The starting design was a 78-residue minibinder that sat with its first strand paired edge to edge with a strand of its target, a bacterial redox protein. Its other two strands lay across the neighbouring helical surface.

Target sequence: MHTEAKHSLSGSVIHTDAPKDHDGEGKDFAPTDLLASSLGTCVITIMAIEAKRRGWKLGNIKIDVYKTMTSEGPRKIKTLVLEIFMPSDLDSQKYKILQNTANDCPVKLNLECSIDIKLKWH

Starting binder sequence: GLMTKLRIDAIPFDEDDEEAIEEVKEEYREEVEELREEYAEDPELANHFVNIQFMHLHLGGGTVYLIIIISKEVPANQ

In silico complex, binder last:
């Protein structure tokens, strides 16, 4: 991945720490929320890179990320469910290529042994 | 619940159109501020929290803006 998003990821994510001393009650992005967002942004990034490489215009994409924590034992992320809403005017062949690309995104590959990850395509 | 929802909107721009980008960012800021006002005015929503951040990806000749909105219910017991 060779984008300036890495500068944004390292800098902009830290801005959510500014109100950390006001309460610690989950009113800001928690570290596990940042982890969940990194999966969603990774899926978008790898698809955008593939579309750019192929000369395709990629329309608007929306992802709803649902993070579920464990209820017993050490507290950690149990499940990440991503509902991915692709542009409605994307032809089926391009859609399938982008799906295959996203299934191999690096964050997913690194996390899937310890977190139950589900991608649902729309 | 132990569930948190994030919404990520990805909006591509074919060129560096700073005015169009800022207009889109302002529309999202207004949406989030409207939600915060709604939460503040309704006692049943007083324990809800929403925040927003922006990221961007430079992909050689174009930029994709990522708008990340988190929405949480903070536990009622304090």
């Amino acid at each position: 991945m060779h984008t300036e998003a890495k500068h944004s990821l390292s800098g902009s994510v830290i801005h959510t720490d500014a109100p950390k001393d006001h309460d610690g009650e989950g009113k800001d992005f928690a570290p596990t929320d940042l982890l969940a967002s990194s999966l969603g942004t990774c899926v978008i990034t790898i698809m955008a890179i593939e579309a750019k490489r192929r000369g395709w215009k990629l329309g608007n994409i929306k992802i709803d990320v649902y993070k579920t924590m464990t209820s017993e034992g050490p507290r950690k992320i149990k499940t990440l469910v991503l509902e991915i809403f692709m542009p409605s005017d994307l032809d089926s062949q391009k859609y399938k290529i982008l799906q295959n690309t996203a299934n191999d995104c690096p964050v997913k590959l690194n996390l899937e042994c310890s977190i139950d990850i589900k991608l649902k395509w729309h | 619940g132990l569930m948190t929802k994030l919404r990520i909107d990805a909006i591509p721009f074919d060129e560096d159109d700073e005015e169009a980008i800022e207009e889109v960012k302002e529309e999202y800021r207004e949406e989030v501020e409207e939600l915060r006002e709604e939460y503040a005015e309704d006692p049943e929503l007083a324990n809800h929290f929403v925040n927003i951040q922006f990221m961007h990806l430079h992909l050689g000749g174009g930029t994709v803006y990522l708008i990340i909105i988190i929405s949480k219910e903070v536990p009622a017991n304090q």

Binder residues Leu2, Thr4, Leu6, Ile8 and Ala10 formed a ladder of backbone hydrogen bonds with the target's Met69, Lys67, Val65, Ile63 and Ile61, respectively. Alongside it, binder Lys5 made a salt bridge with target Asp64. Binder Leu57, Leu59 and Leu66 rested on the target helix between Thr41 and Ala48, while binder Leu6, Asn51, Ile68 and Ile70 gathered around Phe29 in a target loop. All structures and binding changes described here were computed, and none was confirmed by measurement.

The first variant changed binder phenylalanine 49 to glutamate. Predicted binding was greatly diminished. The phenylalanine, in a loop, had leaned against target Lys27 and Asp28, and with glutamate there the binder could not be placed reliably. Lost ring packing or repulsion from the aspartate may have mattered in this pose. The starting design remained the running best.

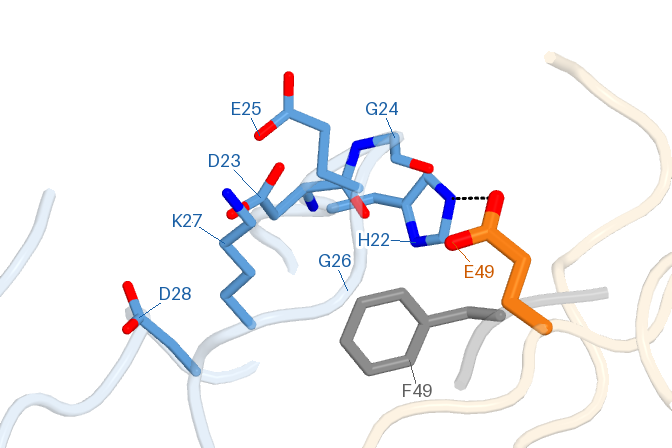
Phenylalanine 49 to glutamate beside target Lys27 and Asp28, with the old side chain in gray, the new one in orange and target residues in blue. Here and below, any dashes link polar atoms that lie close in one sampled model; a bond that most other predictions lack is treated as absent in the text.

With binder isoleucine 52 changed to valine and serine 71 to leucine, predicted binding moved upward. Position 52, in the second strand, gave up only a marginal touch on target Phe29. In the third strand, where serine had made no steady contact, leucine packed against target Phe29 and Asp33, plausibly giving the aromatic ring better nonpolar cover.

The pose also shifted. Binder Ile69 reached target Phe29, and binder Tyr65 met target Ala48 and hydrogen-bonded to the backbone of target Leu58. Binder Leu2 lost its backbone bond to target Met69, binder Asp14 its salt bridge to target Lys57, and binder Phe49 its contact with target Asp28. This comparison could not apportion credit between the substitutions, and both were carried forward.

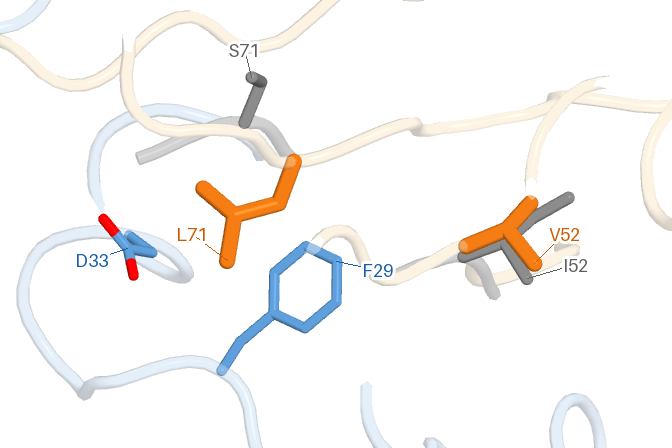
Isoleucine 52 to valine and serine 71 to leucine with target Phe29 and Asp33, the old binder laid onto the new pose.

In silico, a variant changing binder lysine 5 to valine and proline 12 to isoleucine was on par with the running best. Valine kept contact with target Tyr66 but forfeited the Asp64 salt bridge, while Ile12 touched target Gly59 and bonded through its backbone to target Asn60. New hydrogen bonds from binder Gly60 to target Lys52 and binder Tyr65 to target Gly59 may have helped offset the loss. Neither substitution was kept.

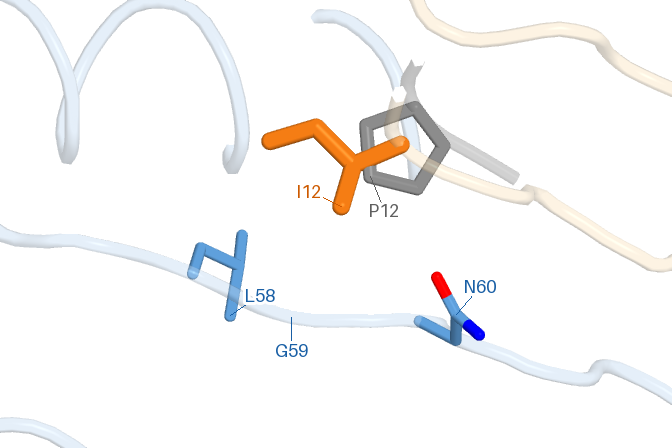
Proline 12 to isoleucine beside target Leu58, Gly59 and Asn60.

After the change of binder leucine 6 to valine, the design was predicted to bind more loosely. Leucine had reached from the first strand to target Phe29, Ala36, Ser37 and Val65. Valine, apparently too short to fill that space, kept only the backbone bond to Val65, and nearby binder Thr4 lost its hold on target Lys67.

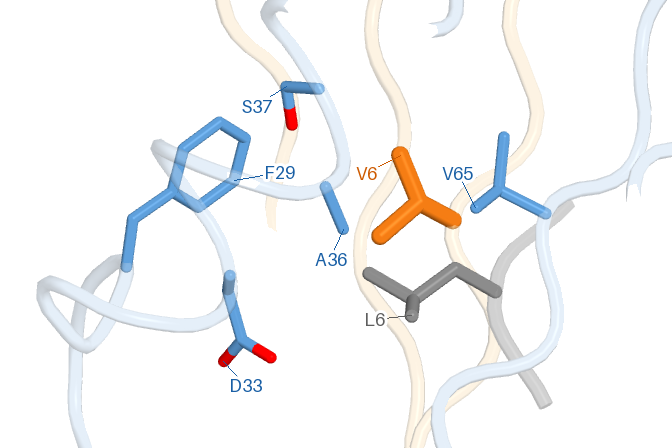
Leucine 6 to valine among target Phe29, Ala36, Ser37 and Val65.

The substitution pair of binder arginine 7 to tryptophan and leucine 59 to histidine fell far short of the running best in the predictions. Arginine had only grazed target residues 62 to 64, whereas leucine had packed against target Ala48 and Lys52. No dependable pose emerged. A polar ring may have suited that helical patch poorly, but the bulky tryptophan could equally have been responsible.

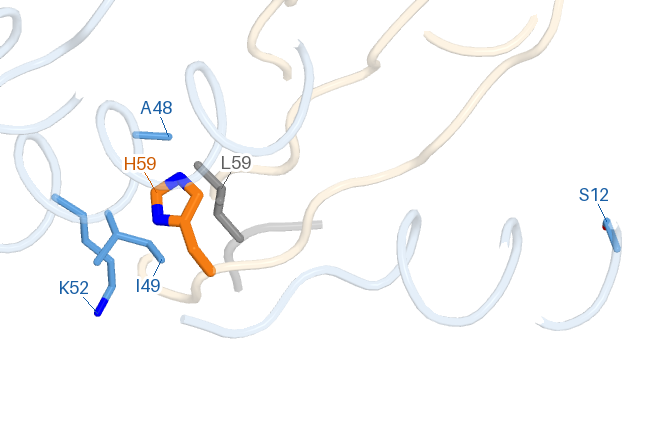
Leucine 59 to histidine near target Ala48, Ile49 and Lys52.

Binder phenylalanine 49 to glutamate was examined again, now alongside Val52 and Leu71. Predicted binding was enhanced, and this variant became the running best. In the shifted pose the phenylalanine touched only target Lys27. Glutamate made no steady contact, and binder Met55 lost its contact with target Ile14, so the contacts did not explain the gain. Possibly the ring had become dispensable and a charged group better suited the loop. The same substitution had thus given opposite results in two backgrounds.

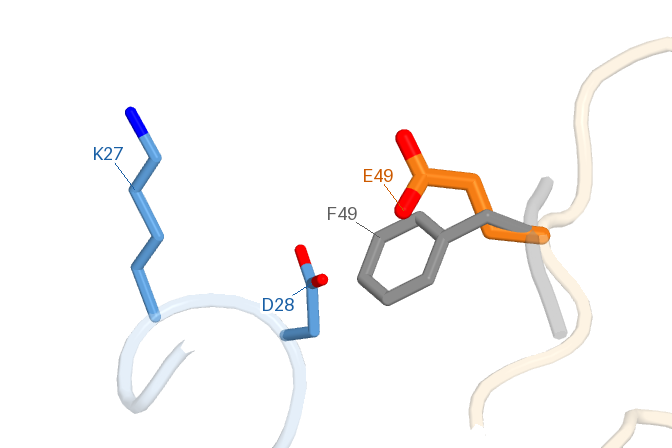
Phenylalanine 49 to glutamate near target Lys27 and Asp28.

For binder proline 12 to glutamine with tyrosine 65 to phenylalanine, the direction of predicted binding was steeply downward. Gln12 replaced proline's packing with hydrogen bonds to target Leu58, Gly59 and Asn60. Phenylalanine, lacking tyrosine's hydroxyl, lost both the bond to the target's Leu58 backbone and the contact with Ala48. That hydroxyl may have anchored the ring, although its effect was not isolated.

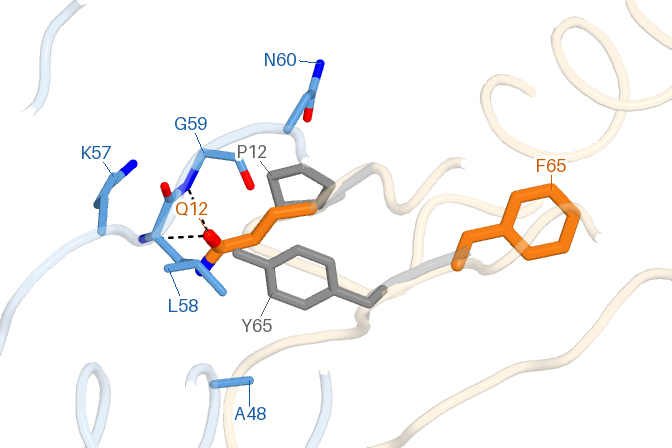
Proline 12 to glutamine and tyrosine 65 to phenylalanine with target Ala48 and Lys57 through Asn60.

The computed affinity of a variant changing binder alanine 10 to arginine and glutamate 49 to aspartate declined sharply relative to the running best. Alanine had sat against target Ile44 while its backbone paired with target Ile61; glutamate had no lasting partner. The variant found no convincing placement. A long, charged arginine probably fitted badly where a methyl group had been, though the aspartate may have contributed.

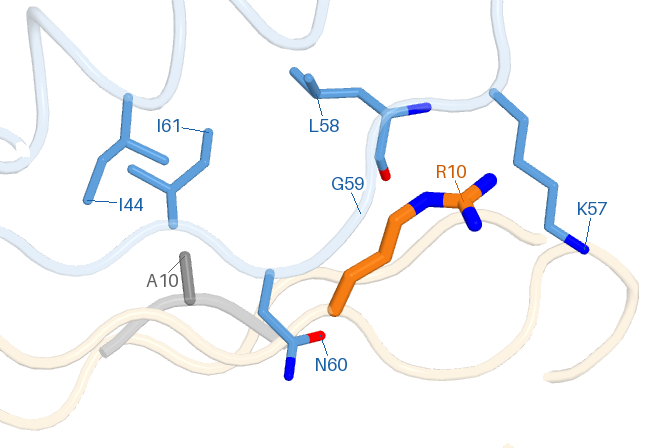
Alanine 10 to arginine near target Ile44 and Ile61, the variant laid onto the earlier design's pose.

After binder lysine 5 was changed to leucine, much looser binding was predicted. Leucine still touched target Asp64 and Tyr66 but could not form the salt bridge. The pose shifted, and although binder Arg7 took over the pairing with Asp64, binder Leu57 left target Thr45 and binder Tyr65 left target Ala48 and Leu58. The replacement bridge apparently did not make up for these losses.

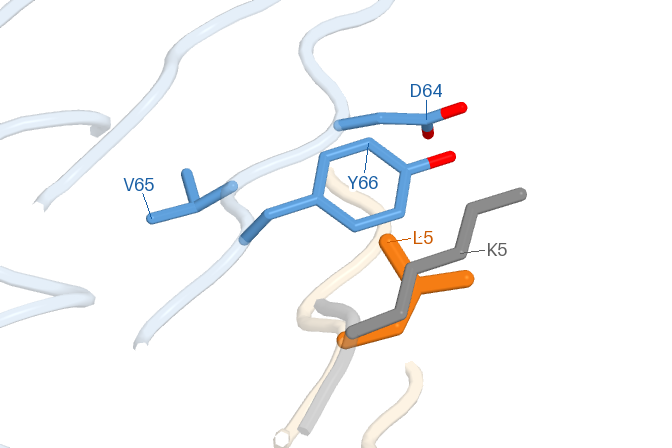
Lysine 5 to leucine beside target Asp64, Val65 and Tyr66.

Set against the running best, binder leucine 71 to phenylalanine was predicted to underperform by a wide margin. Both side chains lay against target Phe29 and Asp33, so the contacts offered no explanation. The larger, rigid ring may simply have fitted less comfortably.

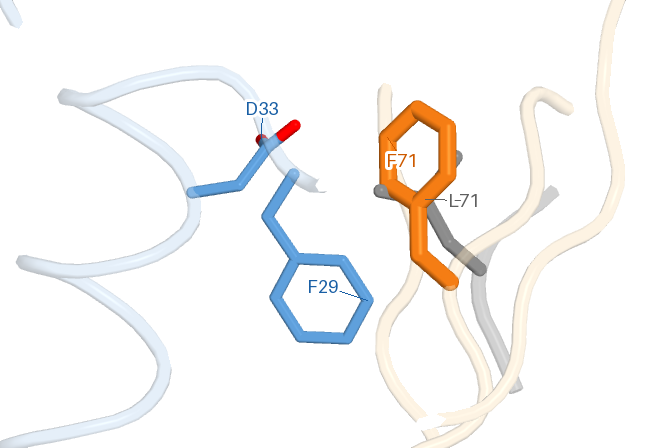
Leucine 71 to phenylalanine beside target Phe29 and Asp33.

Next, binder arginine 7 to alanine was examined. Modelled binding was greatly diminished. Although the arginine only brushed target Lys62, Ile63 and Asp64, the binder had no reliable pose without it. Such light contact did not account for the result; the charge near Asp64, or alanine's weaker preference for strands, may have mattered.

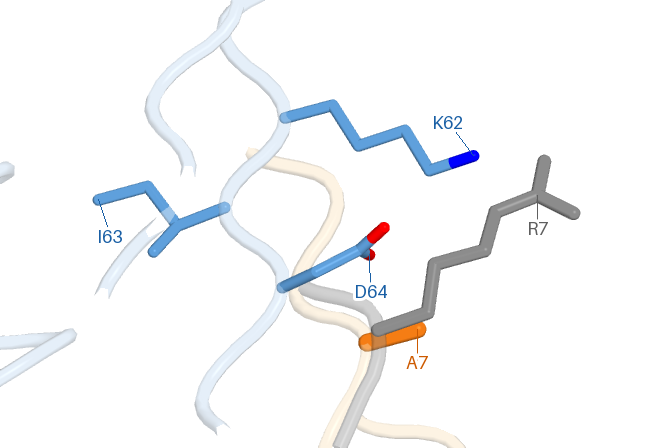
Arginine 7 to alanine opposite target Lys62, Ile63 and Asp64.

Returning binder valine 52 to isoleucine sent predicted binding far downward. Valine lay at the fringe of target Asp23 and Phe29, and isoleucine made no steady contact. This isolated a benefit of valine in the running best, but direct contacts did not explain it. The extra carbon may have disturbed the binder's own packing.

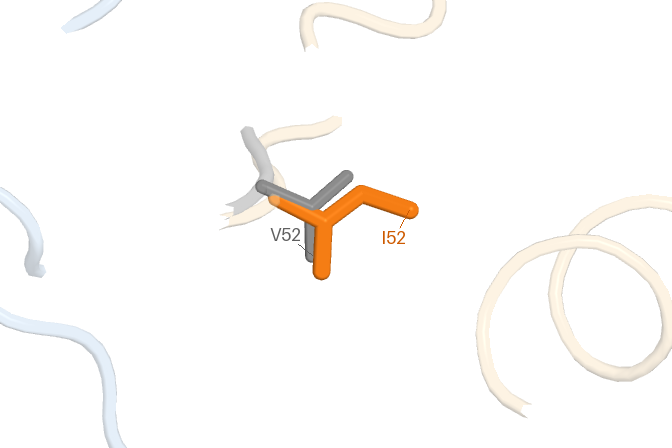
Valine 52 to isoleucine, with no target residue close enough to be drawn.

In silico, changing binder glutamine 53 to leucine and histidine 56 to arginine left affinity far below that of the running best. Of these second-strand residues, glutamine had rested on target Phe29, while histidine had no steady partner. The complex could not be modelled with confidence, and the two effects could not be separated.

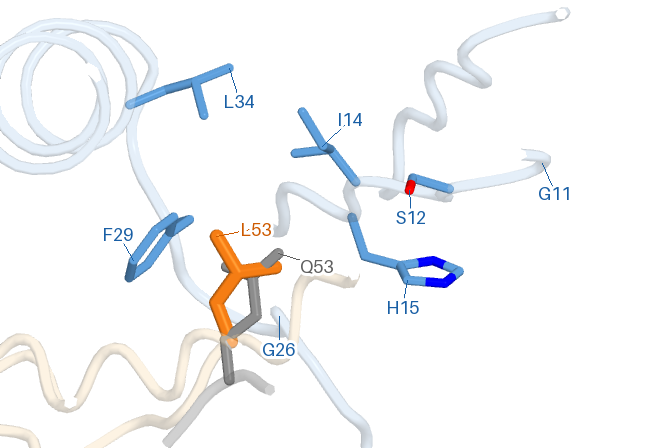
Glutamine 53 to leucine near target Ile14, Phe29 and Leu34.

Once binder leucine 6 was changed to isoleucine and methionine 55 to alanine, the design was expected to bind far more loosely. Isoleucine kept the backbone bond to target Val65 but exchanged packing with target Phe29, Ser37 and Val65 for contact with Asp33. Alanine lost methionine's faint touch on target Thr41. As with valine, branching near the backbone seemed ill suited to position 6, though either substitution could have contributed.

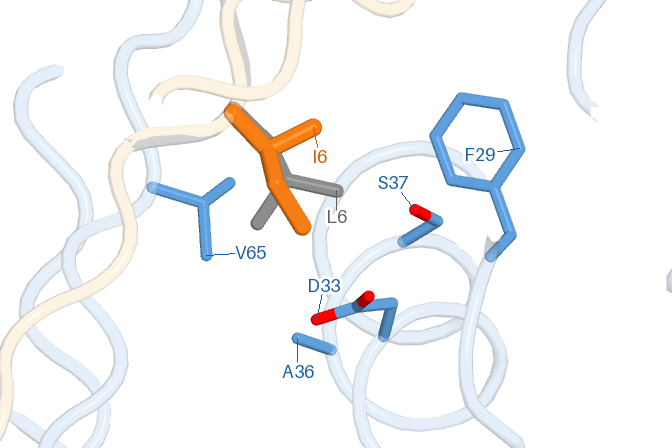
Leucine 6 to isoleucine among target Phe29, Asp33, Ser37 and Val65.

The combination of binder leucine 6 to histidine and glutamate 49 to histidine trailed the running best badly in predicted binding. His6 retained its contacts with target Ser37 and Val65 and hydrogen-bonded to the backbone of target Asp33, but no longer met Phe29. His49 picked up target Lys27. The new contacts apparently could not compensate for giving up the leucine, the glutamate or both.

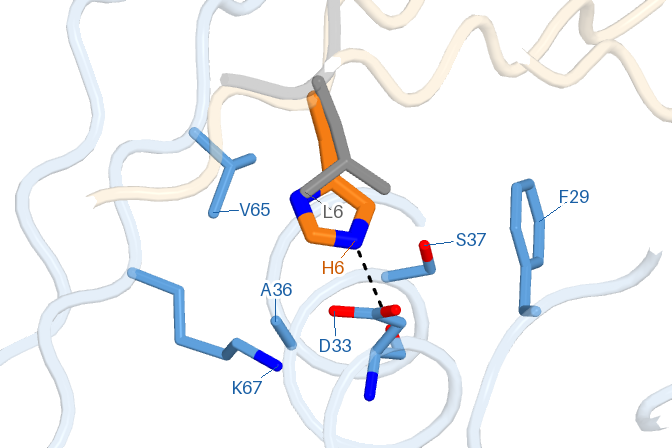
Leucine 6 to histidine among target Phe29, Asp33, Ser37 and Val65.

Binder isoleucine 69 to methionine was then examined, and it strongly diminished predicted binding. This third-strand position kept target Phe29 but lost Ser37, while binder Leu6 gained target Ala36. The branched isoleucine plausibly filled the space between loop and helix better than a flexible, unbranched chain.

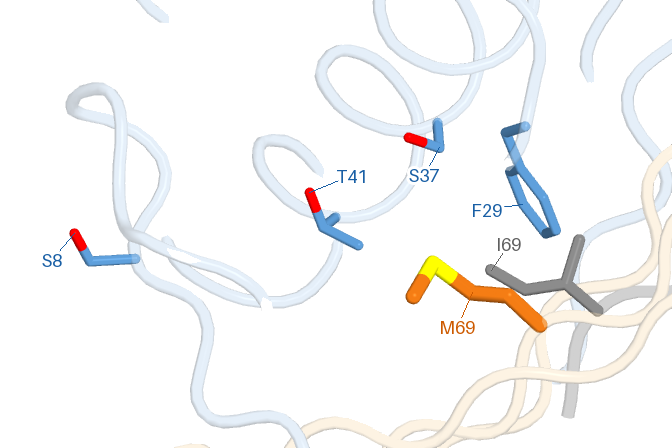
Isoleucine 69 to methionine near target Phe29, Ser37 and Thr41.

With binder lysine 5 changed to isoleucine, predicted binding dropped steeply. Lysine had combined packing against target Tyr66 with the Asp64 salt bridge, and its replacement yielded no trustworthy pose. Together with the leucine result, this suggested that the charge mattered; valine had been tolerated only in an earlier background and alongside a second substitution.

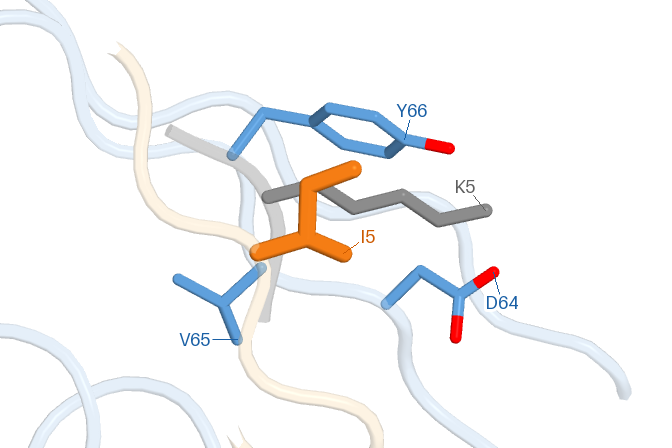
Lysine 5 to isoleucine beside target Asp64, Val65 and Tyr66.

The modelled affinity of a variant changing binder aspartate 9 to glutamate and proline 12 to glutamate declined greatly from the running best. Glu9 reached target Lys62, and binder Arg7 gained a salt bridge with target Asp64. However, Glu12 traded packing against target Gly59 and Asn60 for a backbone hydrogen bond to Asn60, and binder Tyr65 lost its bond to target Leu58. A poorer fit along this target loop may have outweighed the gains.

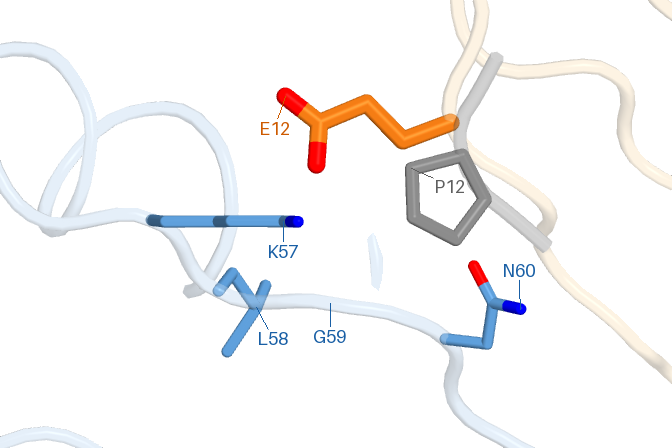
Proline 12 to glutamate beside target Lys57 through Asn60.

After binder leucine 6 was changed to glycine, the prediction was for much weaker binding. The side chain that had joined target Phe29, Ser37 and Val65 was gone, and no well-defined pose remained. An empty pocket and a more flexible strand were both likely causes.

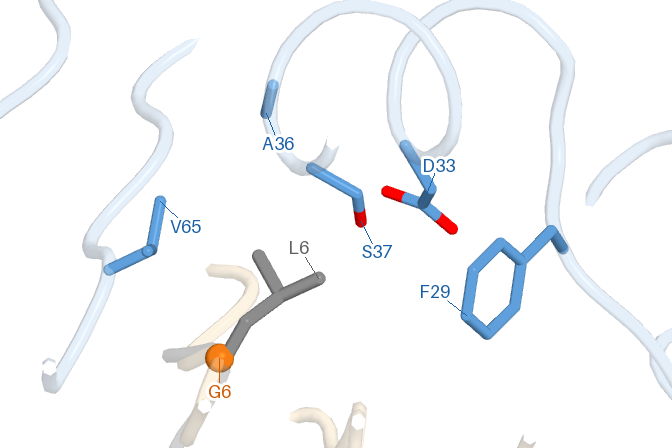
Leucine 6 to glycine among target Phe29, Ser37 and Val65.

The best design overall came from the sixth variant and carried phenylalanine 49 to glutamate, isoleucine 52 to valine and serine 71 to leucine. Its predicted binding was far better than that of the starting design, and its interface was modelled with confidence.

Final binder sequence: GLMTKLRIDAIPFDEDDEEAIEEVKEEYREEVEELREEYAEDPELANHEVNVQFMHLHLGGGTVYLIIIILKEVPANQ

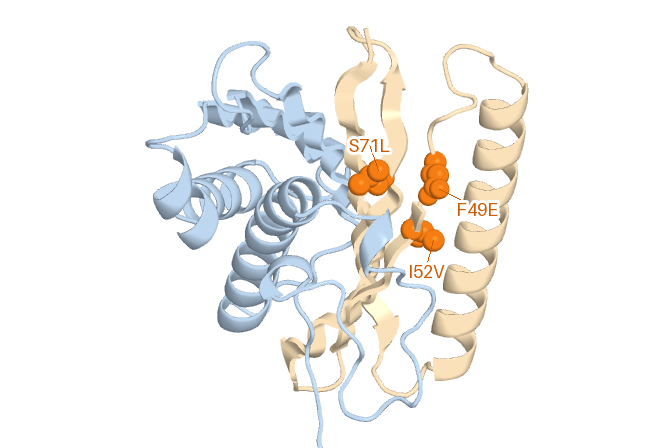
The whole final complex, with the target in pale blue, the binder in pale orange and the side chains that differ from the start as orange spheres.

The predictions favored a binder that paired its backbone with the target strand from Ile61 to Lys67, through binder positions 4, 6, 8 and 10. Along that edge they preferred leucine at 6 to reach target Phe29, Ser37 and Val65, lysine at 5 to meet target Asp64, and arginine at 7 despite its light contact. Binder Ile8 and Ala10 supplied nonpolar cover for target Ile44.

Target Phe29 was the other focus, surrounded by binder Asn51, Gln53, Ile69 and Leu71, with branched aliphatic side chains favored at the last two. Binder Leu57 and Leu59 covered the target helix, and binder Tyr65 and Pro12 held the loop beyond it, though none of these four was varied alone. Away from close contact, the predictions favored valine at binder position 52, and glutamate at 49 only once Val52 and Leu71 were present.

They disfavored shorter, beta-branched or polar replacements at binder position 6, a lone hydrophobic substitution at 5, alanine at 7, methionine at 69 and phenylalanine at 71, and probably a large charged residue at 10. Added hydrogen bonds or salt bridges seldom rescued predicted binding when established packing was lost.